User: The target is Tol-pal system protein YbgF from Hyphomicrobiales: MATLPPGGGPKDQYDLGYGYVLRKDYPLAEQTFRDFLRRYPGDRLALDAQYWLGESLFLQKNFREAADAFLVLTQKAGTNPKGADAFLRLGQSLAALNQKDMACASFAQVGARYPRASVNVKQAVEREQKRVHCL

The starting nanobody, numbered sequentially rather than by an antibody scheme, is: EVQLVESGGGLVQPGGSLRLSCAASGFIFDLFYMSWVRQAPGKGLEWVATINPNGGKTDYVDSVKGRFTISRDNAKKSLYLQMNSLRAEDTAVYYCARILLKDDPFDYRGQGTLVTVSS

Folding the sequences together gives this model.
């Protein structure tokens, strides 16, 4: 369990989890961000923590749990730019689970909901749509 | 919060028609497969029909093929079941259901709408 010492706060817990991401310790990153979300669900870093939970699961190739985590993020993101990243990763997770129609629906949400998404995200969506034969 | 609200049930004579509707809210409707399932008195849930996210692919239990049509309107976040040539064995509570993955059990369903096919 990745738990901060007494006196830590949401920023410190988040930084701990992100440190595990940087060191590629994805199981500890996952555990740390689950703990963040349990302890600080209303914090302004909660959407970012949800993203890194999903990413840590994705990089562990736990695609079903990654899909679940990114789906939660898509529902909570509103206009937050992490929503575009979440739909991209949700689509990739669904494609890895051989769920082509749902993957394609997820990729399409990026253009529909986040027209100002970064060029990198938009290009990744286009590459994924071609790779899985959405059109 | 995920909500699915069915409507359009009622009493109908054999050979008649009904159109069921399901209003969806609290989730991204056009991402999901949607299904109709039914429960006859004293029986378990029976799958009736499924439609893919964009509405282009449908599938039906054999007993309703040619009689029932599932459709969706993603702009209105609504699912429909057109039921024609109704038979007594179609009597059931009909539920709108969301499926997270194509082969998964339903993760949410509504309260249901009763269809009674009787003389």
């Amino acid at each position: 369990m990745a738990t901060l010492p007494p006196g830590g706060g949401p920023k410190d817990q988040y930084d701990l989890g992100y440190g595990y991401v940087l060191r590629k310790d994805y199981p500890l990153a996952e555990q740390t961000f689950r703990d963040f979300l349990r302890r600080y669900p209303g914090d302004r870093l909660a959407l970012d923590a949800q993203y890194w939970l999903g990413e840590s699961l994705f990089l562990q190739k736990n695609f079903r749990e990654a899909a679940d985590a990114f789906l939660v993020l898509t529902q909570k993101a509103g206009t937050n730019p992490k929503g575009a990243d979440a739909f991209l990763r949700l689509g990739q997770s669904l494609a890895a689970l051989n769920q082509k129609d749902m993957a394609c629906a997820s990729f399409a949400q990026v253009g529909a909901r986040y027209p100002r998404a970064s060029v990198n995200v938009k290009q990744a969506v286009e590459r994924e749509q071609k790779r899985v034969h959405c059109l | 919060e995920v909500q699915l609200v069915e409507s359009g049930g009622g009493l109908v004579q054999p050979g008649g028609s009904l159109r069921l509707s399901c209003a969806a809210s609290g989730f991204i409707f056009d991402l999901f497969y949607m299904s109709w399932v039914r429960q006859a008195p004293g029986k378990g849930l029976e799958w009736v029909a499924t439609i893919n996210p964009n509405g282009g692919k449908t599938d039906y239990v054999d007993s309703v093929k040619g009689r029932f049509t599932i459709s969706r309107d993603n702009a209105k976040k609504s699912l429909y079941l057109q039921m024609n040539s109704l038979r007594a064995e179609d009597t059931a509570v009909y539920y709108c259901a969301r499926i997270l993955l194509k082969d998964d059990p339903f993760d949410y369903r509504g309260q249901g709408t009763l269809v009674t096919v009787s003389s």

Reply: All structures and binding outcomes here are computed predictions, not measurements.

User: Should L31S be avoided?

Reply: Yes, predicted binding drops sharply. In CDR1, L31 rests against the target's helical A105 and S106, whereas the serine variant has no reliable pose. A small polar group probably cannot replace that hydrophobic packing.

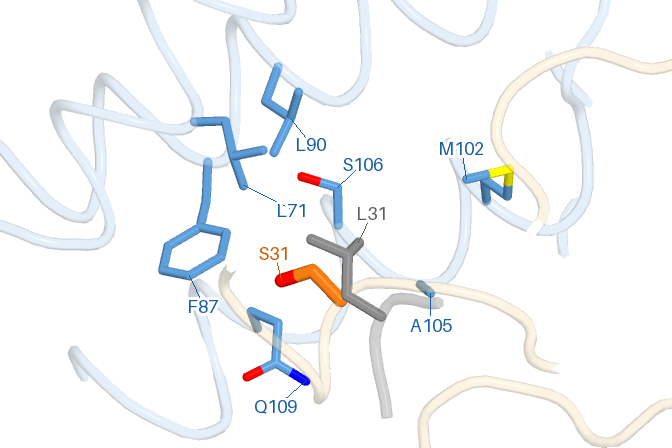
L31S is shown with the old side chain gray, the new one orange and target residues, including A105 and S106, blue. Each close-up shows one of several predicted models, with close polar atoms joined by dashes; the description keeps to bonds found in a majority of the models.

User: Does D30S improve affinity?

Reply: Yes, predicted affinity improves, and D30S enters the parent sequence. Both aspartate and serine at this CDR1 position hydrogen-bond to target Q109, so the contacts alone do not explain the gain.

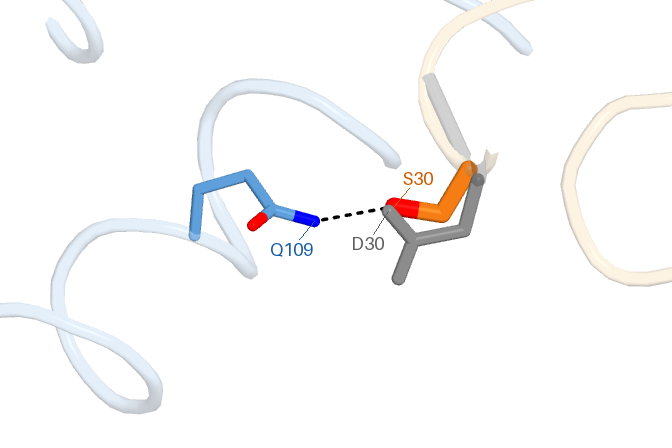
D30S is shown beside target Q109.

User: Does the L101E variant bind more tightly or more loosely than the parent sequence?

Reply: Far more loosely, by prediction. The binder's L101, in CDR3, lies against target R64 and Q99. Glutamate could in principle pair with the arginine, but no dependable pose emerges, suggesting that leucine's nonpolar surface matters more.

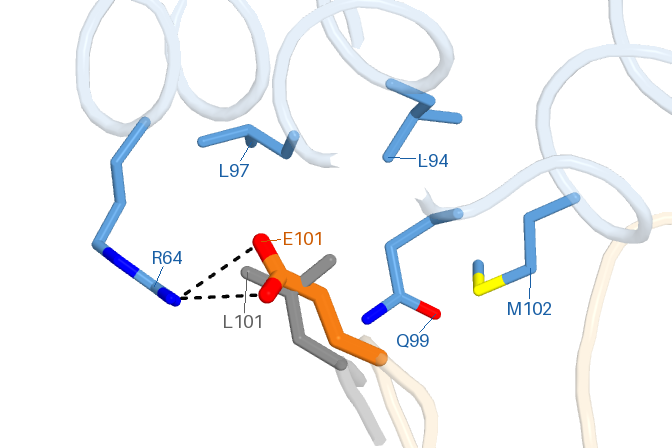
L101E is shown with target R64, Q99 and M102.

User: Is I28T a substitution to avoid?

Reply: Yes, modelled binding falls steeply. I28 in CDR1 touches the ring of target F87, and with threonine the binder cannot be placed with confidence. The smaller, more polar side chain likely suits that aromatic surface poorly.

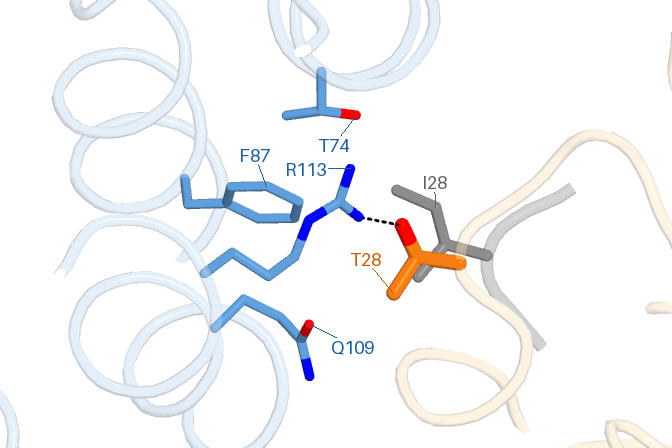
I28T is shown near target F87 and R113.

User: Does S30H raise affinity?

Reply: No, expected affinity drops greatly. S30 hydrogen-bonds to target Q109, while histidine leaves the binding arrangement uncertain. Its ring may be too bulky for a spot that accepts serine and aspartate.

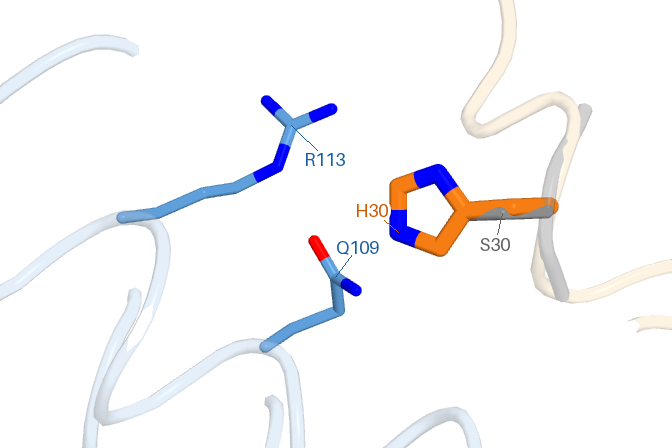
S30H is shown with target Q109 and R113.

User: Is binding tighter or looser with L101D?

Reply: Much looser in the prediction. Aspartate trades leucine's packing against target R64 and Q99 for a salt bridge to R64, and binder N52 gains packing against target D101. With both acidic replacements faring badly, charge pairing seems a poor substitute for leucine here.

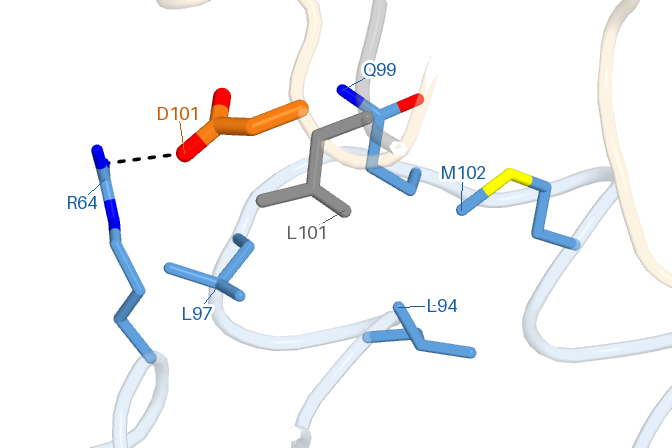
L101D is shown with target R64, Q99 and M102.

User: Should L100R be avoided?

Reply: No, it boosts predicted binding and is carried forward. L100 in CDR3 only grazes target M102, but arginine forms a salt bridge with target D68 and lies along target R64. The new pairing plausibly outweighs having two positive charges close together. Meanwhile, binder L101 shifts its packing from target R64 to M102.

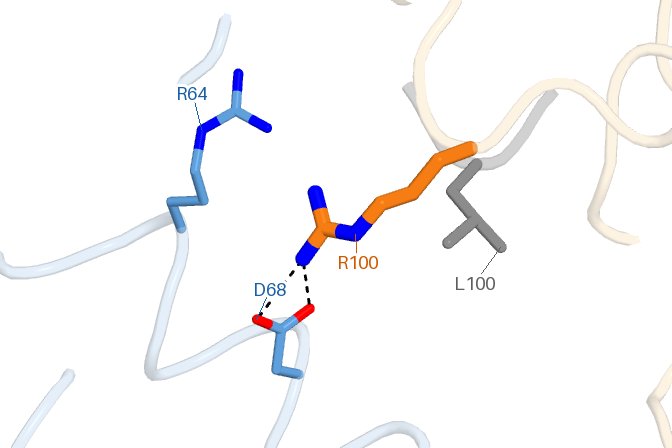
L100R is shown beside target R64 and D68.

User: Does L31S improve affinity in this new parent sequence?

Reply: No, computed affinity again falls a long way. Leucine's contact with target A105 and S106 gives way to an unreliable pose, so S30 and R100 apparently cannot make up for its loss.

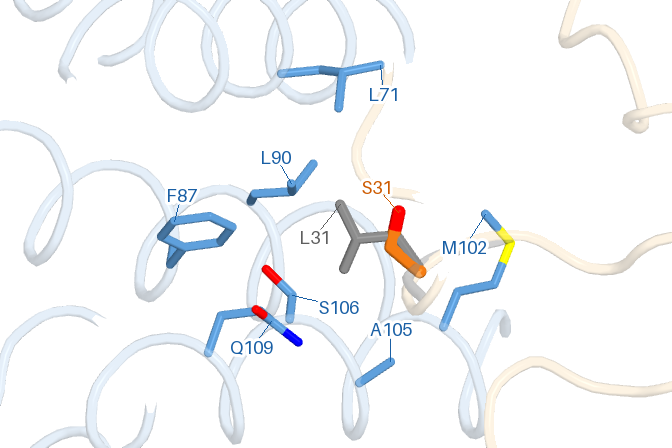
L31S is overlaid on the earlier design's pose, near target A105 and S106.

User: Does F27M+R100D bind more tightly or more loosely?

Reply: Far more loosely, as modelled. In CDR1, F27 brushes target Q75, while methionine makes no lasting contact. Aspartate at 100 loses arginine's contacts with target R64 and D68.

The rest of CDR3 changes too. L101 gains a backbone hydrogen bond to target R64 and packing against A67, but L101 and K102 let go of target Q99, and D104 loses its salt bridge to target R64. This step cannot separate the two substitutions.

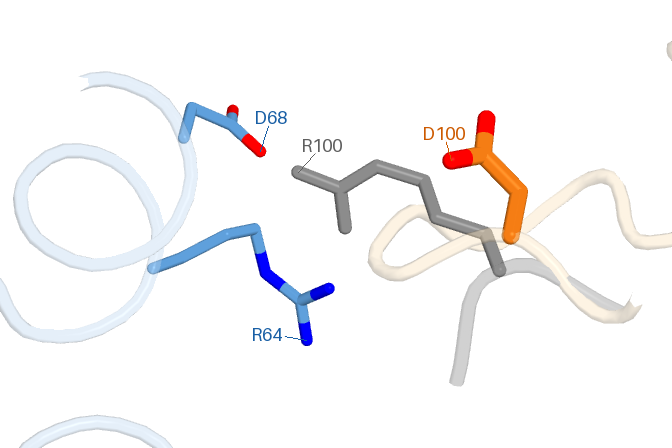
R100D is shown with target R64 and D68.

User: Should L31I+D104E be avoided?

Reply: No, the pair improves predicted binding, and both join the parent sequence. Isoleucine keeps the packing against target A105 and S106, and glutamate in CDR3 keeps the salt bridge to target R64. Altered shape or reach may refine the fit, but the unchanged contacts do not explain the gain, and neither substitution can take sole credit.

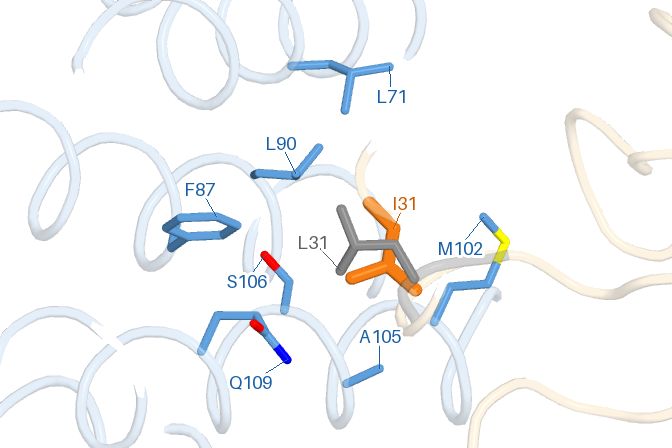
L31I is shown among target residues including L90, A105 and S106.

User: Does F27N+I31Y improve affinity?

Reply: No, predicted affinity drops heavily. Where F27 skims target Q75, asparagine skims T74, Q75 and R113. Tyrosine at 31 keeps target A105 but exchanges S106 for L71 and L90, and binder L101 loses its packing against target M102. The larger ring may disturb the fit, though F27N could also be responsible.

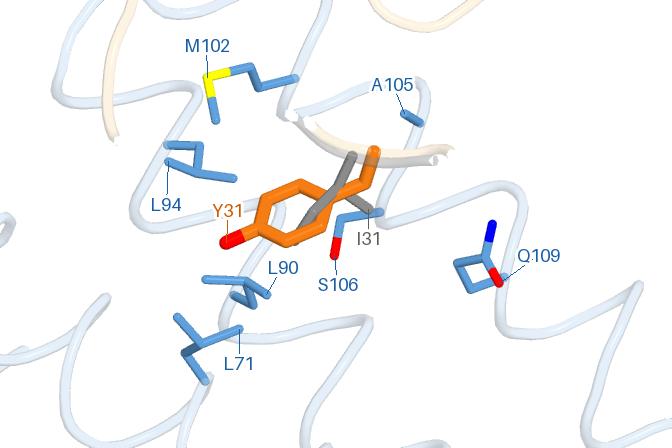
I31Y is shown with target L71, L90, A105 and S106.

User: Does N52D make binding tighter or looser?

Reply: Looser, according to the prediction. N52 in CDR2 hydrogen-bonds to target D101. Aspartate has a similar shape but lacks the amide donor and puts a negative charge beside another, so repulsion is a likely cause.

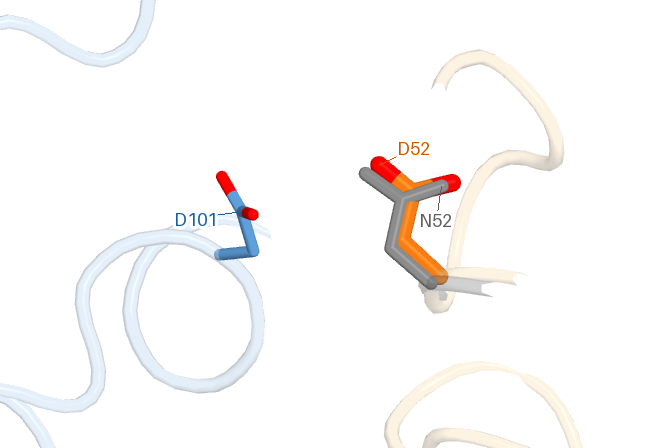
N52D is shown beside target D101.

User: Should R100D on its own be avoided?

Reply: Yes, expected binding is much weaker. The salt bridge to target D68 and the packing against R64 vanish, and the binder shifts position. Its L101 loses target Q99 and M102, and its K102 loses a backbone hydrogen bond to Q99. R100D is therefore damaging without F27M, perhaps because D68 repels it.

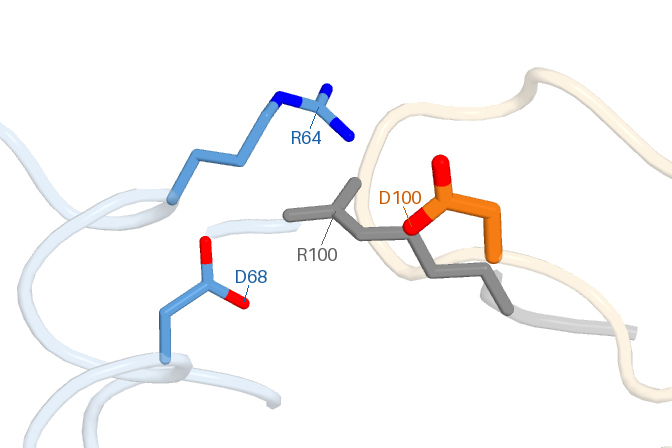
R100D is shown near target R64 and D68.

User: Does F32V increase affinity?

Reply: No, computed affinity drops sharply. F32 in CDR1 nestles against target L71 and M102, whereas valine hardly reaches M102, and binder R100 also stops packing against target R64. Valine is hydrophobic but seems too short to fill this space.

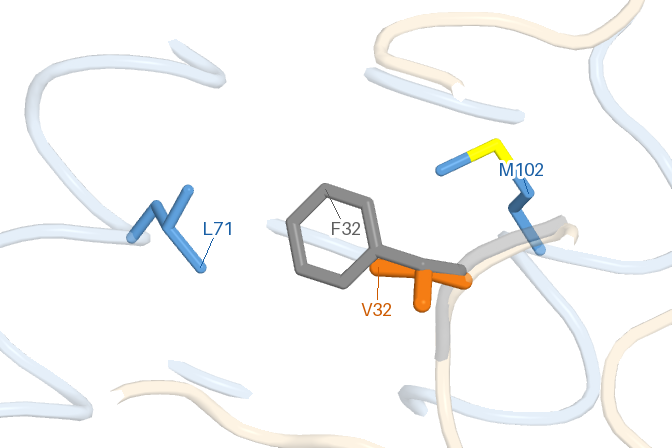
F32V is shown with target L71 and M102.

User: Does G26I+I28Y bind more tightly or more loosely than the parent sequence?

Reply: More loosely, by prediction. In CDR1, G26 lightly touches target Q75, while isoleucine there finds no stable partner. Tyrosine at 28 lies against Q75 instead of target F87 and R113. Leaving that patch may be the cost, but so may losing glycine's flexibility.

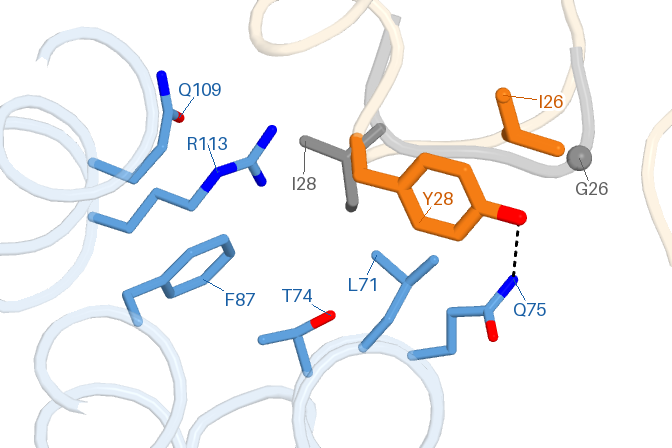
G26I+I28Y is shown with target Q75, F87 and R113.

User: Which design is best overall?

Reply: The one carrying D30S+L31I+L100R+D104E, which has a confidently modelled interface and is predicted to bind far better than the starting nanobody: EVQLVESGGGLVQPGGSLRLSCAASGFIFSIFYMSWVRQAPGKGLEWVATINPNGGKTDYVDSVKGRFTISRDNAKKSLYLQMNSLRAEDTAVYYCARIRLKDEPFDYRGQGTLVTVSS

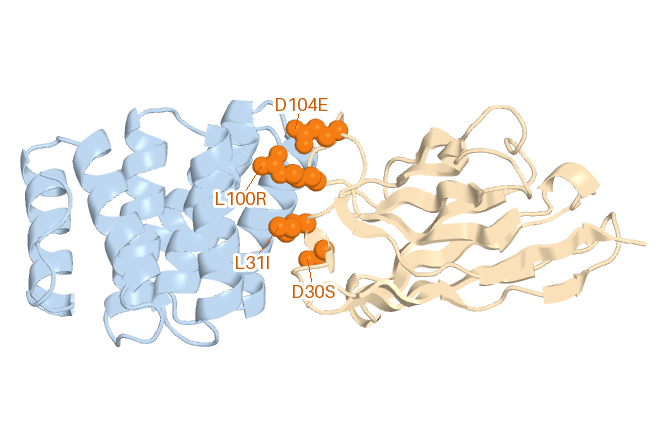
The whole final complex is shown with the target pale blue, the binder pale orange and the side chains that differ from the start as orange spheres.

User: What does this target want from a binder?

Reply: The predictions favor well-fitted hydrophobic side chains against a mostly helical surface. In CDR1, that means I28 on target F87 and R113, isoleucine or leucine at 31 on target A105 and S106, and the large F32 on target L71 and M102. A small hydrogen-bonding serine at 30 suits target Q109.

In CDR3, they favor arginine at 100 for target D68, leucine at 101 for target Q99 and M102, and an acidic residue at 104 for target R64, with K102 making a backbone hydrogen bond to Q99.

Target D101 is met by hydrogen bonds from binder Y33 and N52 and a salt bridge from K57, with binder P53 packed alongside. Of these four, only N52 is tested by a substitution.

The predictions argue against small polar residues at binder positions 28 and 31, histidine at 30, a short side chain at 32, and negative charge at 52, 100 or 101. Tyrosine at 28 or 31 is also suspect, though each appears only alongside another substitution. A new salt bridge is favored where it adds to the packing, as at 100, and disfavored where it replaces it, as at 101.